# A nanobody against small ubiquitin-related modifier, substitution by substitution

The surface in question lies where a β-strand runs alongside an α-helix in the small ubiquitin-related modifier (SUMO) of Ditrysia. The binder that covers it is a nanobody, a single antibody domain of 116 residues whose framework supports three variable regions, CDR1, CDR2 and CDR3.

Target sequence: MSDEKKGESEHINLKVLGQDNAIVQFKIKKHTPLRKLMNAYCDRAGLSMQVVRFRFDGQPINENDTPTSLEMEEGDTIEVYQQQTGGAPLV

Starting nanobody: EVQLVESGGGLVQPGRSLTLSCAASGFTIENPVMGWYRQAPGKQRELVAAISYEVIMQADSVKGRFTISRDNAKNSIYLQMNSLRPEDTALYYCAAEDKRLGKTYWGQGTQVTVSS

Co-folded model of the target and the binder:
Amino acid sequence: MSDEKKGESEHINLKVLGQDNAIVQFKIKKHTPLRKLMNAYCDRAGLSMQVVRFRFDGQPINENDTPTSLEMEEGDTIEVYQQQTGGAPLV
Amino acid sequence: EVQLVESGGGLVQPGRSLTLSCAASGFTIENPVMGWYRQAPGKQRELVAAISYEVIMQADSVKGRFTISRDNAKNSIYLQMNSLRPEDTALYYCAAEDKRLGKTYWGQGTQVTVSS
Repeated sequence: MSDEKKGESEHINLKVLGQDNAIVQFKIKKHTPLRKLMNAYCDRAGLSMQVVRFRFDGQPINENDTPTSLEMEEGDTIEVYQQQTGGAPLV
Repeated sequence: EVQLVESGGGLVQPGRSLTLSCAASGFTIENPVMGWYRQAPGKQRELVAAISYEVIMQADSVKGRFTISRDNAKNSIYLQMNSLRPEDTALYYCAAEDKRLGKTYWGQGTQVTVSS
């Protein structure tokens, strides 16, 4: 068995694809909770974490998941969807 | 009072490099989210790169060419721009975000022109 390299980057580059088809690249440590990525994205987009969902490979991402725990690889894509909570805008 | 001081823009030839700097002051938040945006003539302002704590965001179009970094002691960010292309020509803005107020502060912008 080949050993995993110990000298590999502790950071990973990920793409976040919004519903407007905009792609934002993120660089984070492989053990950083994805909550930090999701917070950063929402802050930039002016969105609340309560009205969006983040998915990787079609599966929901939990706040304590990490790139390592989800076995993400360089260049993987996270998808962002707004969650509809009642069929019509409240404002 | 919040101030953002930008520097480092200029006219350069394609393939060359530039480093932009932005110093922020007047924040009550220990580590504000800071970043660089750019606006080319006739286009909307777009995110280039941003940084908070352990998270870096960047536009796909600059991946591998631009690197954002932060000096927390100086409350400053830098944008190292390598392999510049004519399409990178734009007015580059430093921005800082106060999450508690939901307010974004902008610098005046520094022009980067990439032309033969």

Residues are numbered sequentially along each chain, without an antibody numbering scheme. Each round makes one or two substitutions in the baseline, meaning the best nanobody so far. All structures and binding effects here are computed estimates that experiments would have to confirm.

## Round 1: p.Gly35Lys and p.Ile56Met

Engineered into the starting nanobody, p.Gly35Lys and p.Ile56Met are predicted to loosen binding. The first puts a long, positively charged side chain where CDR1 had none, and the second trades a branched CDR2 side chain for a flexible one. Neither the start nor the variant can be placed reliably on the target, so contacts cannot explain the loss, and neither substitution can be singled out.

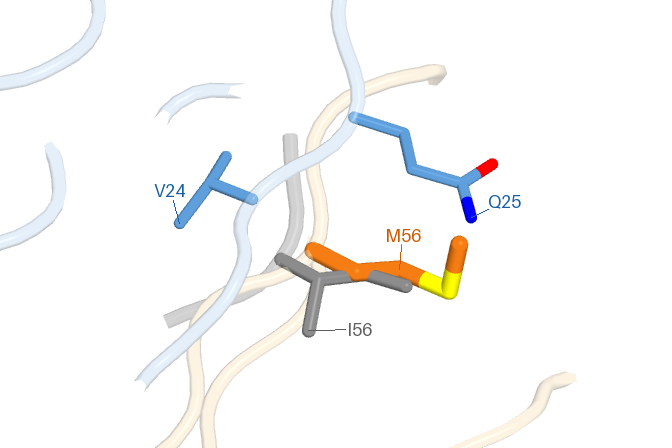
Close-up of p.Ile56Met near target Val24 and Gln25, with the old binder laid onto the new pose, the old side chain gray, the new one orange and target residues blue. Throughout, dashed lines are the polar contacts of just the one model drawn; some don't hold up in repeat predictions, and the text doesn't count them.

## Round 2: p.Gly35Gln

For predicted binding, p.Gly35Gln is detrimental. Glutamine adds bulk to CDR1 without adding charge, and the binding geometry remains uncertain. Both variants with a long side chain at binder position 35 fare worse, which may mean that space there is limited. The start remains the baseline.

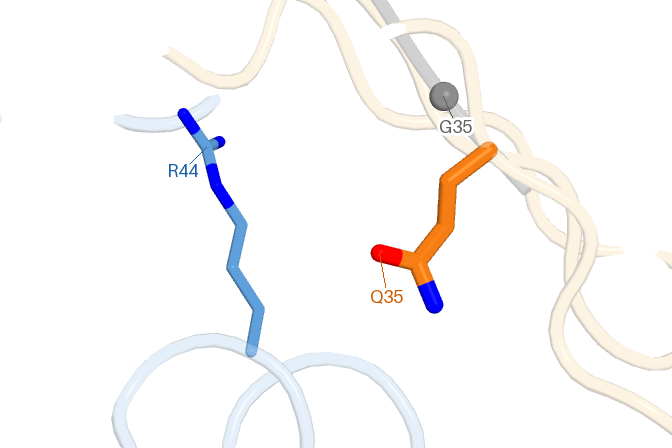
Close-up of p.Gly35Gln with target Arg44.

## Round 3: p.Ala59Thr

What p.Ala59Thr does to computed binding, relative to the baseline, is reduce it. Threonine adds a hydroxyl and a methyl group to a small CDR2 side chain. With no dependable model of either complex, the cause stays open, and alanine is kept.

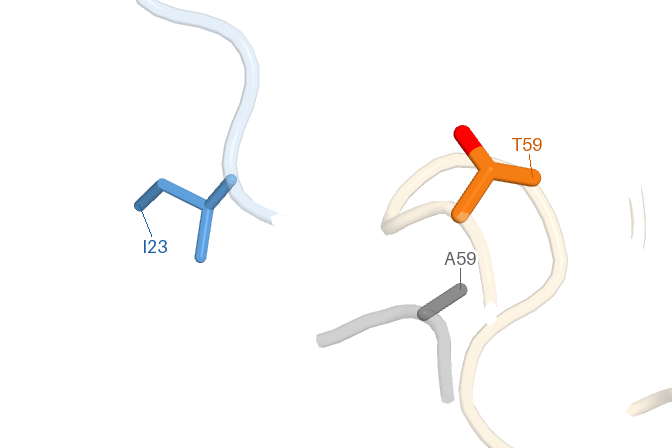
Close-up of p.Ala59Thr with target Ile23.

## Round 4: p.Glu54Asp and p.Val55Leu

Introduced together, p.Glu54Asp and p.Val55Leu tighten predicted binding. The nanobody now takes up a well-defined position, with CDR2 against the target. Its Asp54 rests against Lys36 of the target helix and forms a salt bridge with it. Its Leu55 nestles between target Phe26 and Ile28 on the strand and Lys36, Leu37 and Ala40 on the helix.

Both substitutions conserve chemistry and alter reach. Leucine is one carbon longer than valine and plausibly fills this hydrophobic groove better, while the shorter aspartate may hold its charge more steadily than glutamate. Their contributions cannot be separated, and both enter the baseline.

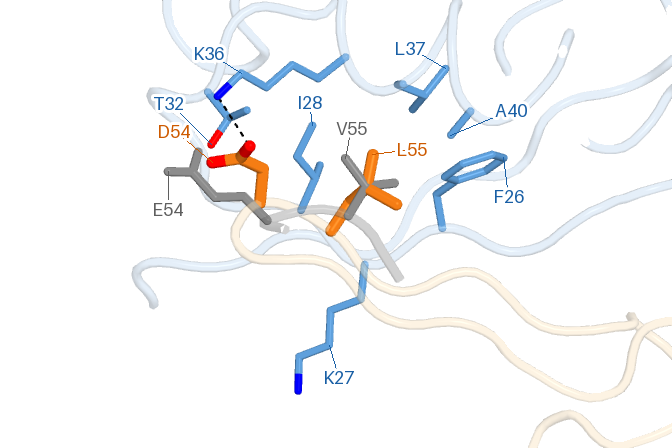
Close-up of p.Val55Leu and p.Glu54Asp with target Phe26, Lys27, Ile28, Thr32, Lys36, Leu37 and Ala40.

## Round 5: p.Met57Glu

For modelled binding, p.Met57Glu is detrimental. In the baseline, Met57 of CDR2 lies against target Phe26, Ala40 and Arg44, whereas the variant has no reliable placement. Glutamate could in principle pair with the arginine, but putting a carboxylate beside an aromatic ring and a methyl group probably costs more than that pairing returns. Methionine stays.

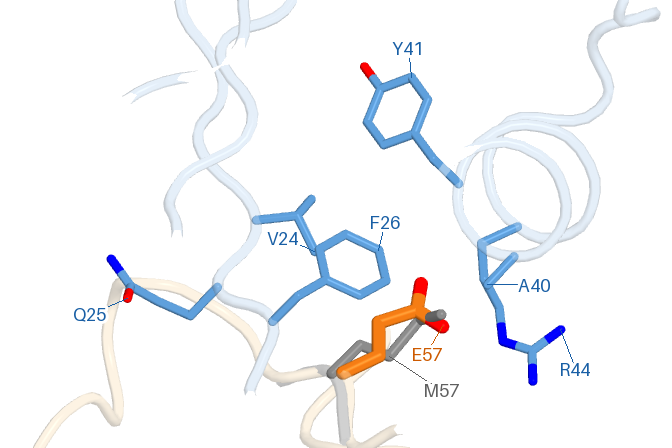
Close-up of p.Met57Glu with target Val24, Gln25, Phe26, Ala40, Tyr41 and Arg44.

## Round 6: p.Ile56Thr and p.Met57Phe

What p.Ile56Thr and p.Met57Phe do to predicted binding is reduce it sharply. The baseline's Ile56 leans against target Lys27, and their backbones share a hydrogen bond, as paired β-strands do. The variant no longer docks in a clear orientation. Threonine offers less nonpolar surface than isoleucine, and a rigid phenylalanine ring may not fit where methionine can bend. Either could be responsible, and neither is kept.

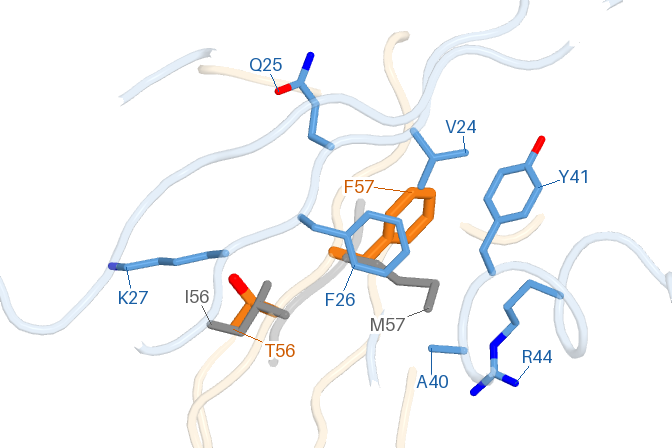
Close-up of p.Met57Phe and p.Ile56Thr, with the variant laid onto the earlier design's pose, near target Val24, Phe26, Lys27, Ala40 and Arg44.

## Round 7: p.Ile56Tyr

Built into the baseline, p.Ile56Tyr is expected to loosen binding greatly. The well-defined complex, with its contact to target Lys27, gives way to an uncertain one. Tyrosine has the same backbone hydrogen-bonding groups as isoleucine, so the difference presumably lies in how the side chain fits. This single substitution shows that binder position 56 is sensitive in its own right, and isoleucine is retained.

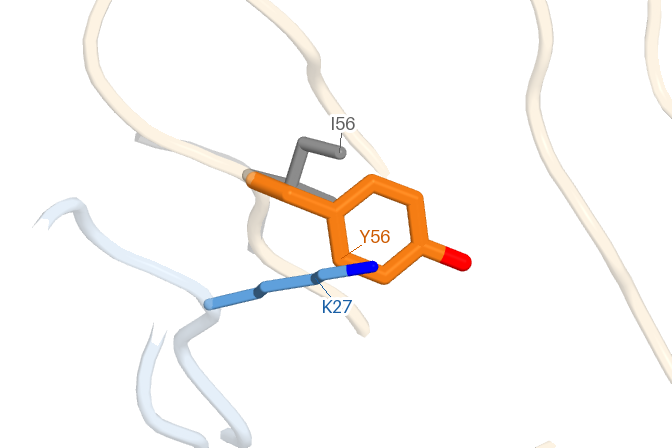
Close-up of p.Ile56Tyr with target Lys27.

## Round 8: p.Asp54Ser and p.Ile56Thr

For computed binding, the combination of p.Asp54Ser and p.Ile56Thr is strongly detrimental. Serine lacks the charge needed for the salt bridge to target Lys36, and threonine puts a hydroxyl into the side chain that lay against target Lys27. The variant cannot be positioned with confidence, so these are chemical inferences, and the share due to each is unknown. The baseline is unchanged.

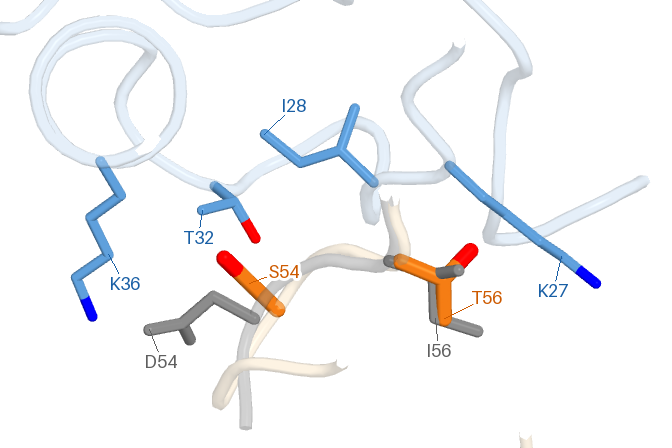
Close-up of p.Asp54Ser and p.Ile56Thr, with the variant laid onto the earlier design's pose, near target Lys27, Ile28, Thr32 and Lys36.

## Round 9: p.Met57Ile

Relative to the baseline, p.Met57Ile reduces predicted binding by a large margin. Methionine reaches target Phe26, Ala40 and Arg44, but with isoleucine no trustworthy arrangement emerges. Hydrophobicity alone is evidently not enough. Isoleucine is shorter and branches next to the backbone, so the site may need methionine's length and flexibility. The substitution is dropped.

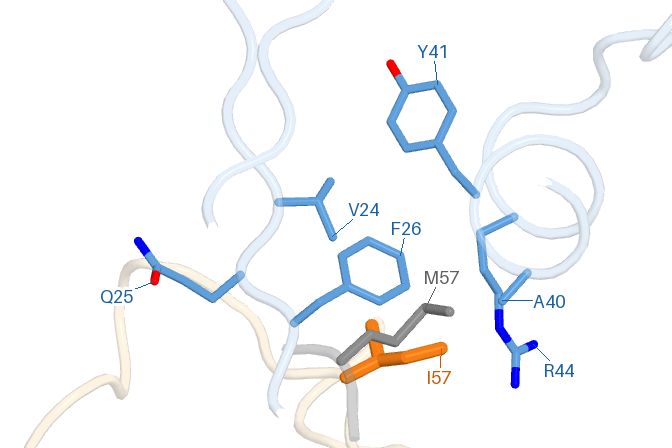
Close-up of p.Met57Ile with target Val24, Gln25, Phe26, Ala40, Tyr41 and Arg44.

## Round 10: p.Ala50Glu

Engineered into the baseline, p.Ala50Glu greatly tightens predicted binding. Ala50, in CDR2, only grazes target Arg44. The new glutamate makes no consistent target contact in this model, and the binder's Leu55 loses its contact with target Ala40, so the contacts do not account for the gain. Attraction between the added negative charge and the nearby arginine is a reasonable guess. Glu50 is carried forward.

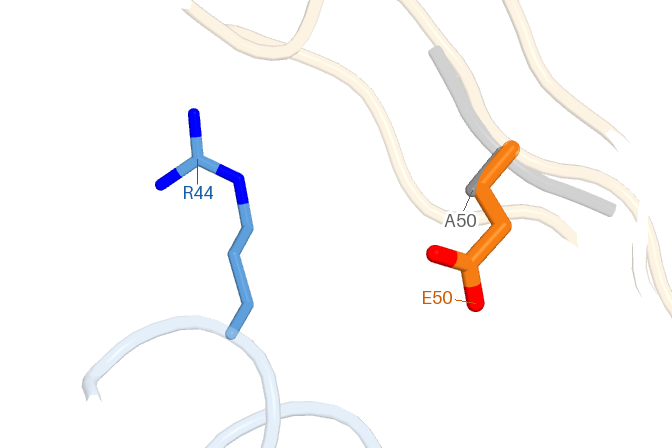
Close-up of p.Ala50Glu with target Arg44.

## Round 11: p.Tyr53Leu

For modelled binding, p.Tyr53Leu is beneficial. Neither tyrosine nor leucine at this CDR2 position keeps a lasting contact with the target. Two residues along, however, the binder's Leu55 now packs against target Leu37 and Ala40, as it did in round 4. The effect may therefore be indirect, with the smaller side chain letting the loop settle against the helix. Leu53 joins the baseline.

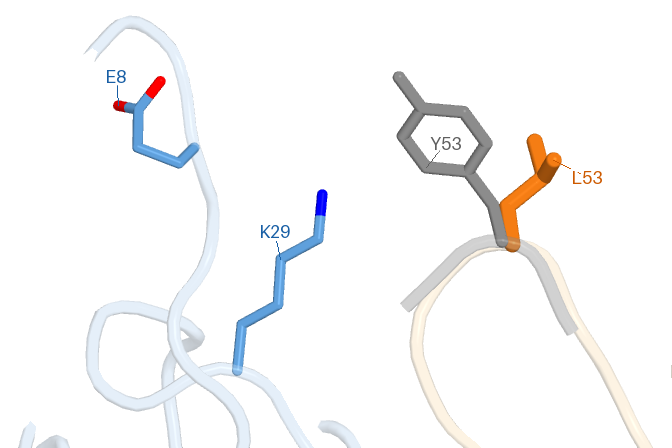
Close-up of p.Tyr53Leu with target Glu8 and Lys29.

## Round 12: p.Ile56Glu

What p.Ile56Glu does to computed binding is reduce it severely. Like isoleucine, glutamate lies against target Lys27 and keeps the backbone hydrogen bond, so the contacts give no explanation. No salt bridge appears, despite the opposite charges.

Isoleucine is both nonpolar and β-branched, and may steady the strand while covering the lysine's hydrocarbon stem. Methionine, threonine, tyrosine and glutamate each lack at least one of those properties, although the first two appear only alongside other substitutions. Isoleucine stays.

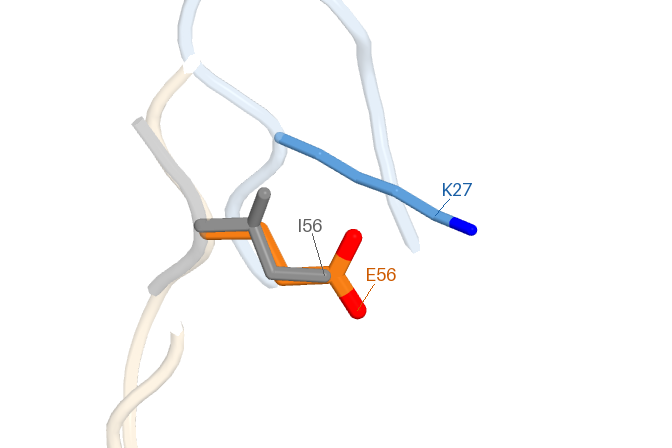
Close-up of p.Ile56Glu with target Lys27.

## Round 13: p.Leu55Phe and p.Met57Leu

Placed in the baseline, p.Leu55Phe and p.Met57Leu loosen predicted binding drastically. The binder's Phe55 still touches target Phe26, Ile28 and Ala40, but gives up Lys36 and Leu37. Its Leu57 keeps methionine's current contacts with target Val24, Phe26 and Arg44, but loses Ala40.

All the lost contacts are on the helix, which suggests that the new shapes span the groove less well. The penalty cannot be assigned to either substitution alone, and both are discarded.

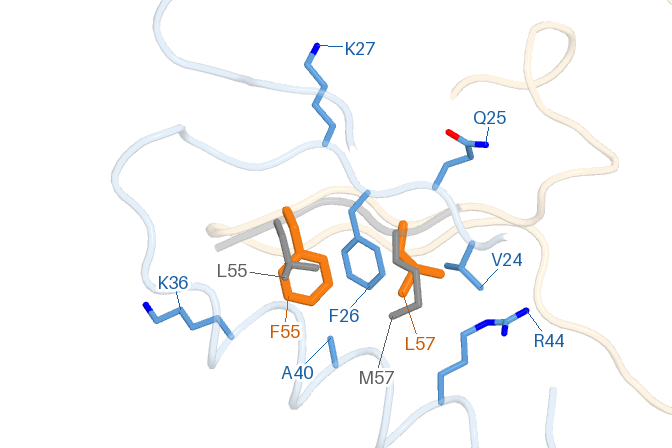
Close-up of p.Leu55Phe and p.Met57Leu with target Val24, Gln25, Phe26, Lys27, Lys36, Ala40 and Arg44.

## Round 14: p.Glu50Ala

For predicted binding, p.Glu50Ala is highly detrimental. In the current baseline, Glu50 forms a salt bridge with target Arg44, a contact not evident in round 10. Alanine merely brushes that arginine. In addition, Glu97 of the binder's CDR3 now sits close to target Asp43, bringing negative charges together. The result mirrors round 10 and supports the inference that position 50 benefits from an acid facing the arginine, so glutamate remains.

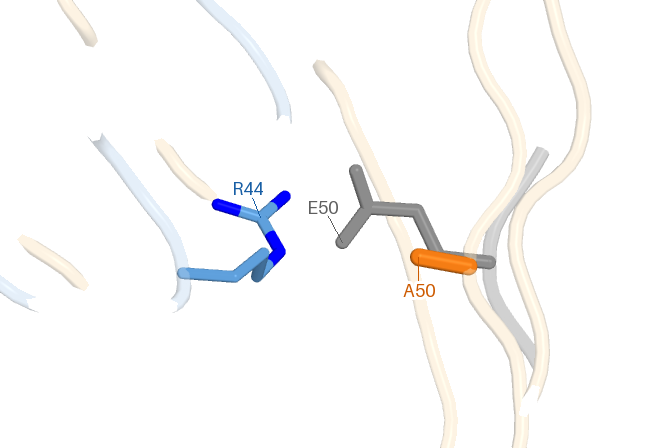
Close-up of p.Glu50Ala with target Arg44.

## Round 15: p.Lys99Arg

What p.Lys99Arg does to modelled binding is essentially nothing. Lysine and arginine at this CDR3 position both form a salt bridge with target Asp43. The arginine also approaches the like-charged target Arg44, which might cancel any advantage of its broader charged group. The baseline keeps lysine.

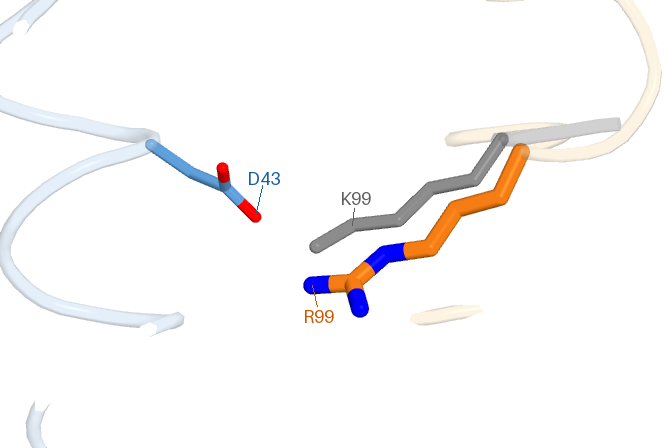
Close-up of p.Lys99Arg with target Asp43.

## Round 16: p.Glu50Ala and p.Met57Glu

Engineered into the baseline together, p.Glu50Ala and p.Met57Glu are predicted to loosen binding. The salt bridge to target Arg44 moves from binder position 50, where alanine hardly reaches it, to position 57. Glu57 also lies against target Val24, Phe26 and Arg44, but lacks methionine's contact with Ala40.

The loss is milder than with p.Glu50Ala alone, so the new bridge may partly compensate. That reading is tentative, because p.Met57Glu is itself unfavorable in round 5, where position 50 is also alanine. In both rounds, the baseline with methionine comes out ahead.

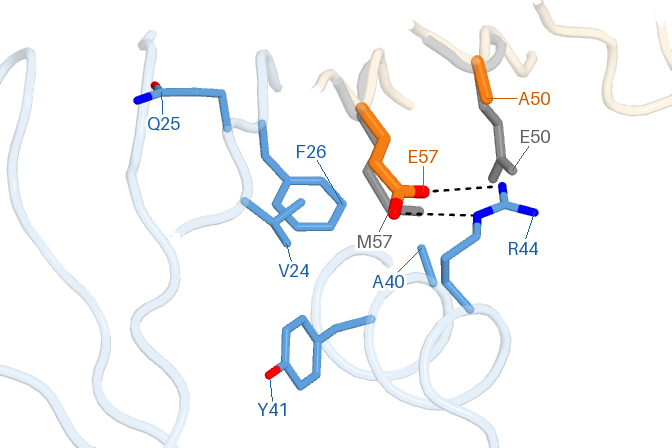
Close-up of p.Met57Glu and p.Glu50Ala with target Val24, Gln25, Phe26, Ala40, Tyr41 and Arg44.

## The resulting design

The best design overall is the baseline set in round 11, carrying p.Ala50Glu, p.Tyr53Leu, p.Glu54Asp and p.Val55Leu. Its predicted binding is far better than that of the start, and its interface is modelled with confidence.

Final nanobody: EVQLVESGGGLVQPGRSLTLSCAASGFTIENPVMGWYRQAPGKQRELVAEISLDLIMQADSVKGRFTISRDNAKNSIYLQMNSLRPEDTALYYCAAEDKRLGKTYWGQGTQVTVSS

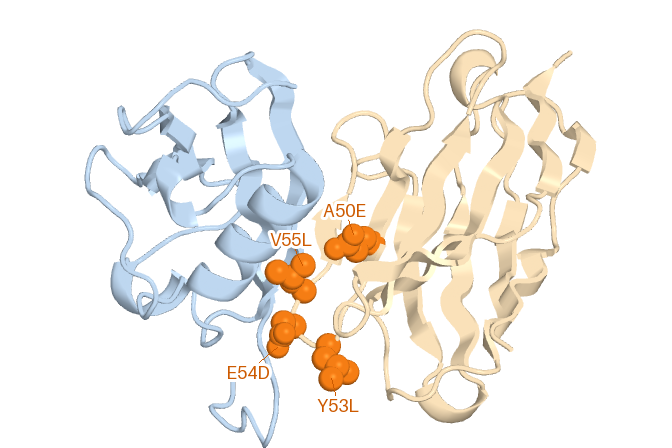
The whole final complex, with the target pale blue, the binder pale orange and the side chains that differ from the start as orange spheres.

## What this target wants from a binder

The predictions favor a CDR2 that pairs with the target's strand and fills the groove beside it. Binder Ile56 and Gln58 make backbone hydrogen bonds to target Lys27 and Gln25, respectively, with a nonpolar, β-branched side chain preferred at 56. Leucine at binder position 55 and a long, flexible methionine at 57 flank target Phe26 and reach across to the helix. Leucine is favored over tyrosine at binder position 53, apparently for indirect reasons.

Around this core, the models favor charges that complement the helix. Binder Asp54 pairs with target Lys36, binder Glu50 and Glu97 with target Arg44, and either lysine or arginine at binder position 99 with target Asp43. The framework adds contacts that no round tests: its Tyr37 hydrogen-bonds to target Arg44, its Asp60 meets target Ile23 and Gln25, and its Lys63 rests on target Gln25.

The predictions argue against removing the acid at binder position 50, and against tyrosine or glutamate at 56, isoleucine or glutamate at 57, glutamine at 35 and threonine at 59. Phenylalanine at 55 or 57, leucine at 57 and serine at 54 are also suspect, though tried only in combination. Overall, they favor closely fitted nonpolar side chains at positions 55 to 57, with the salt bridges supplied by the residues around them.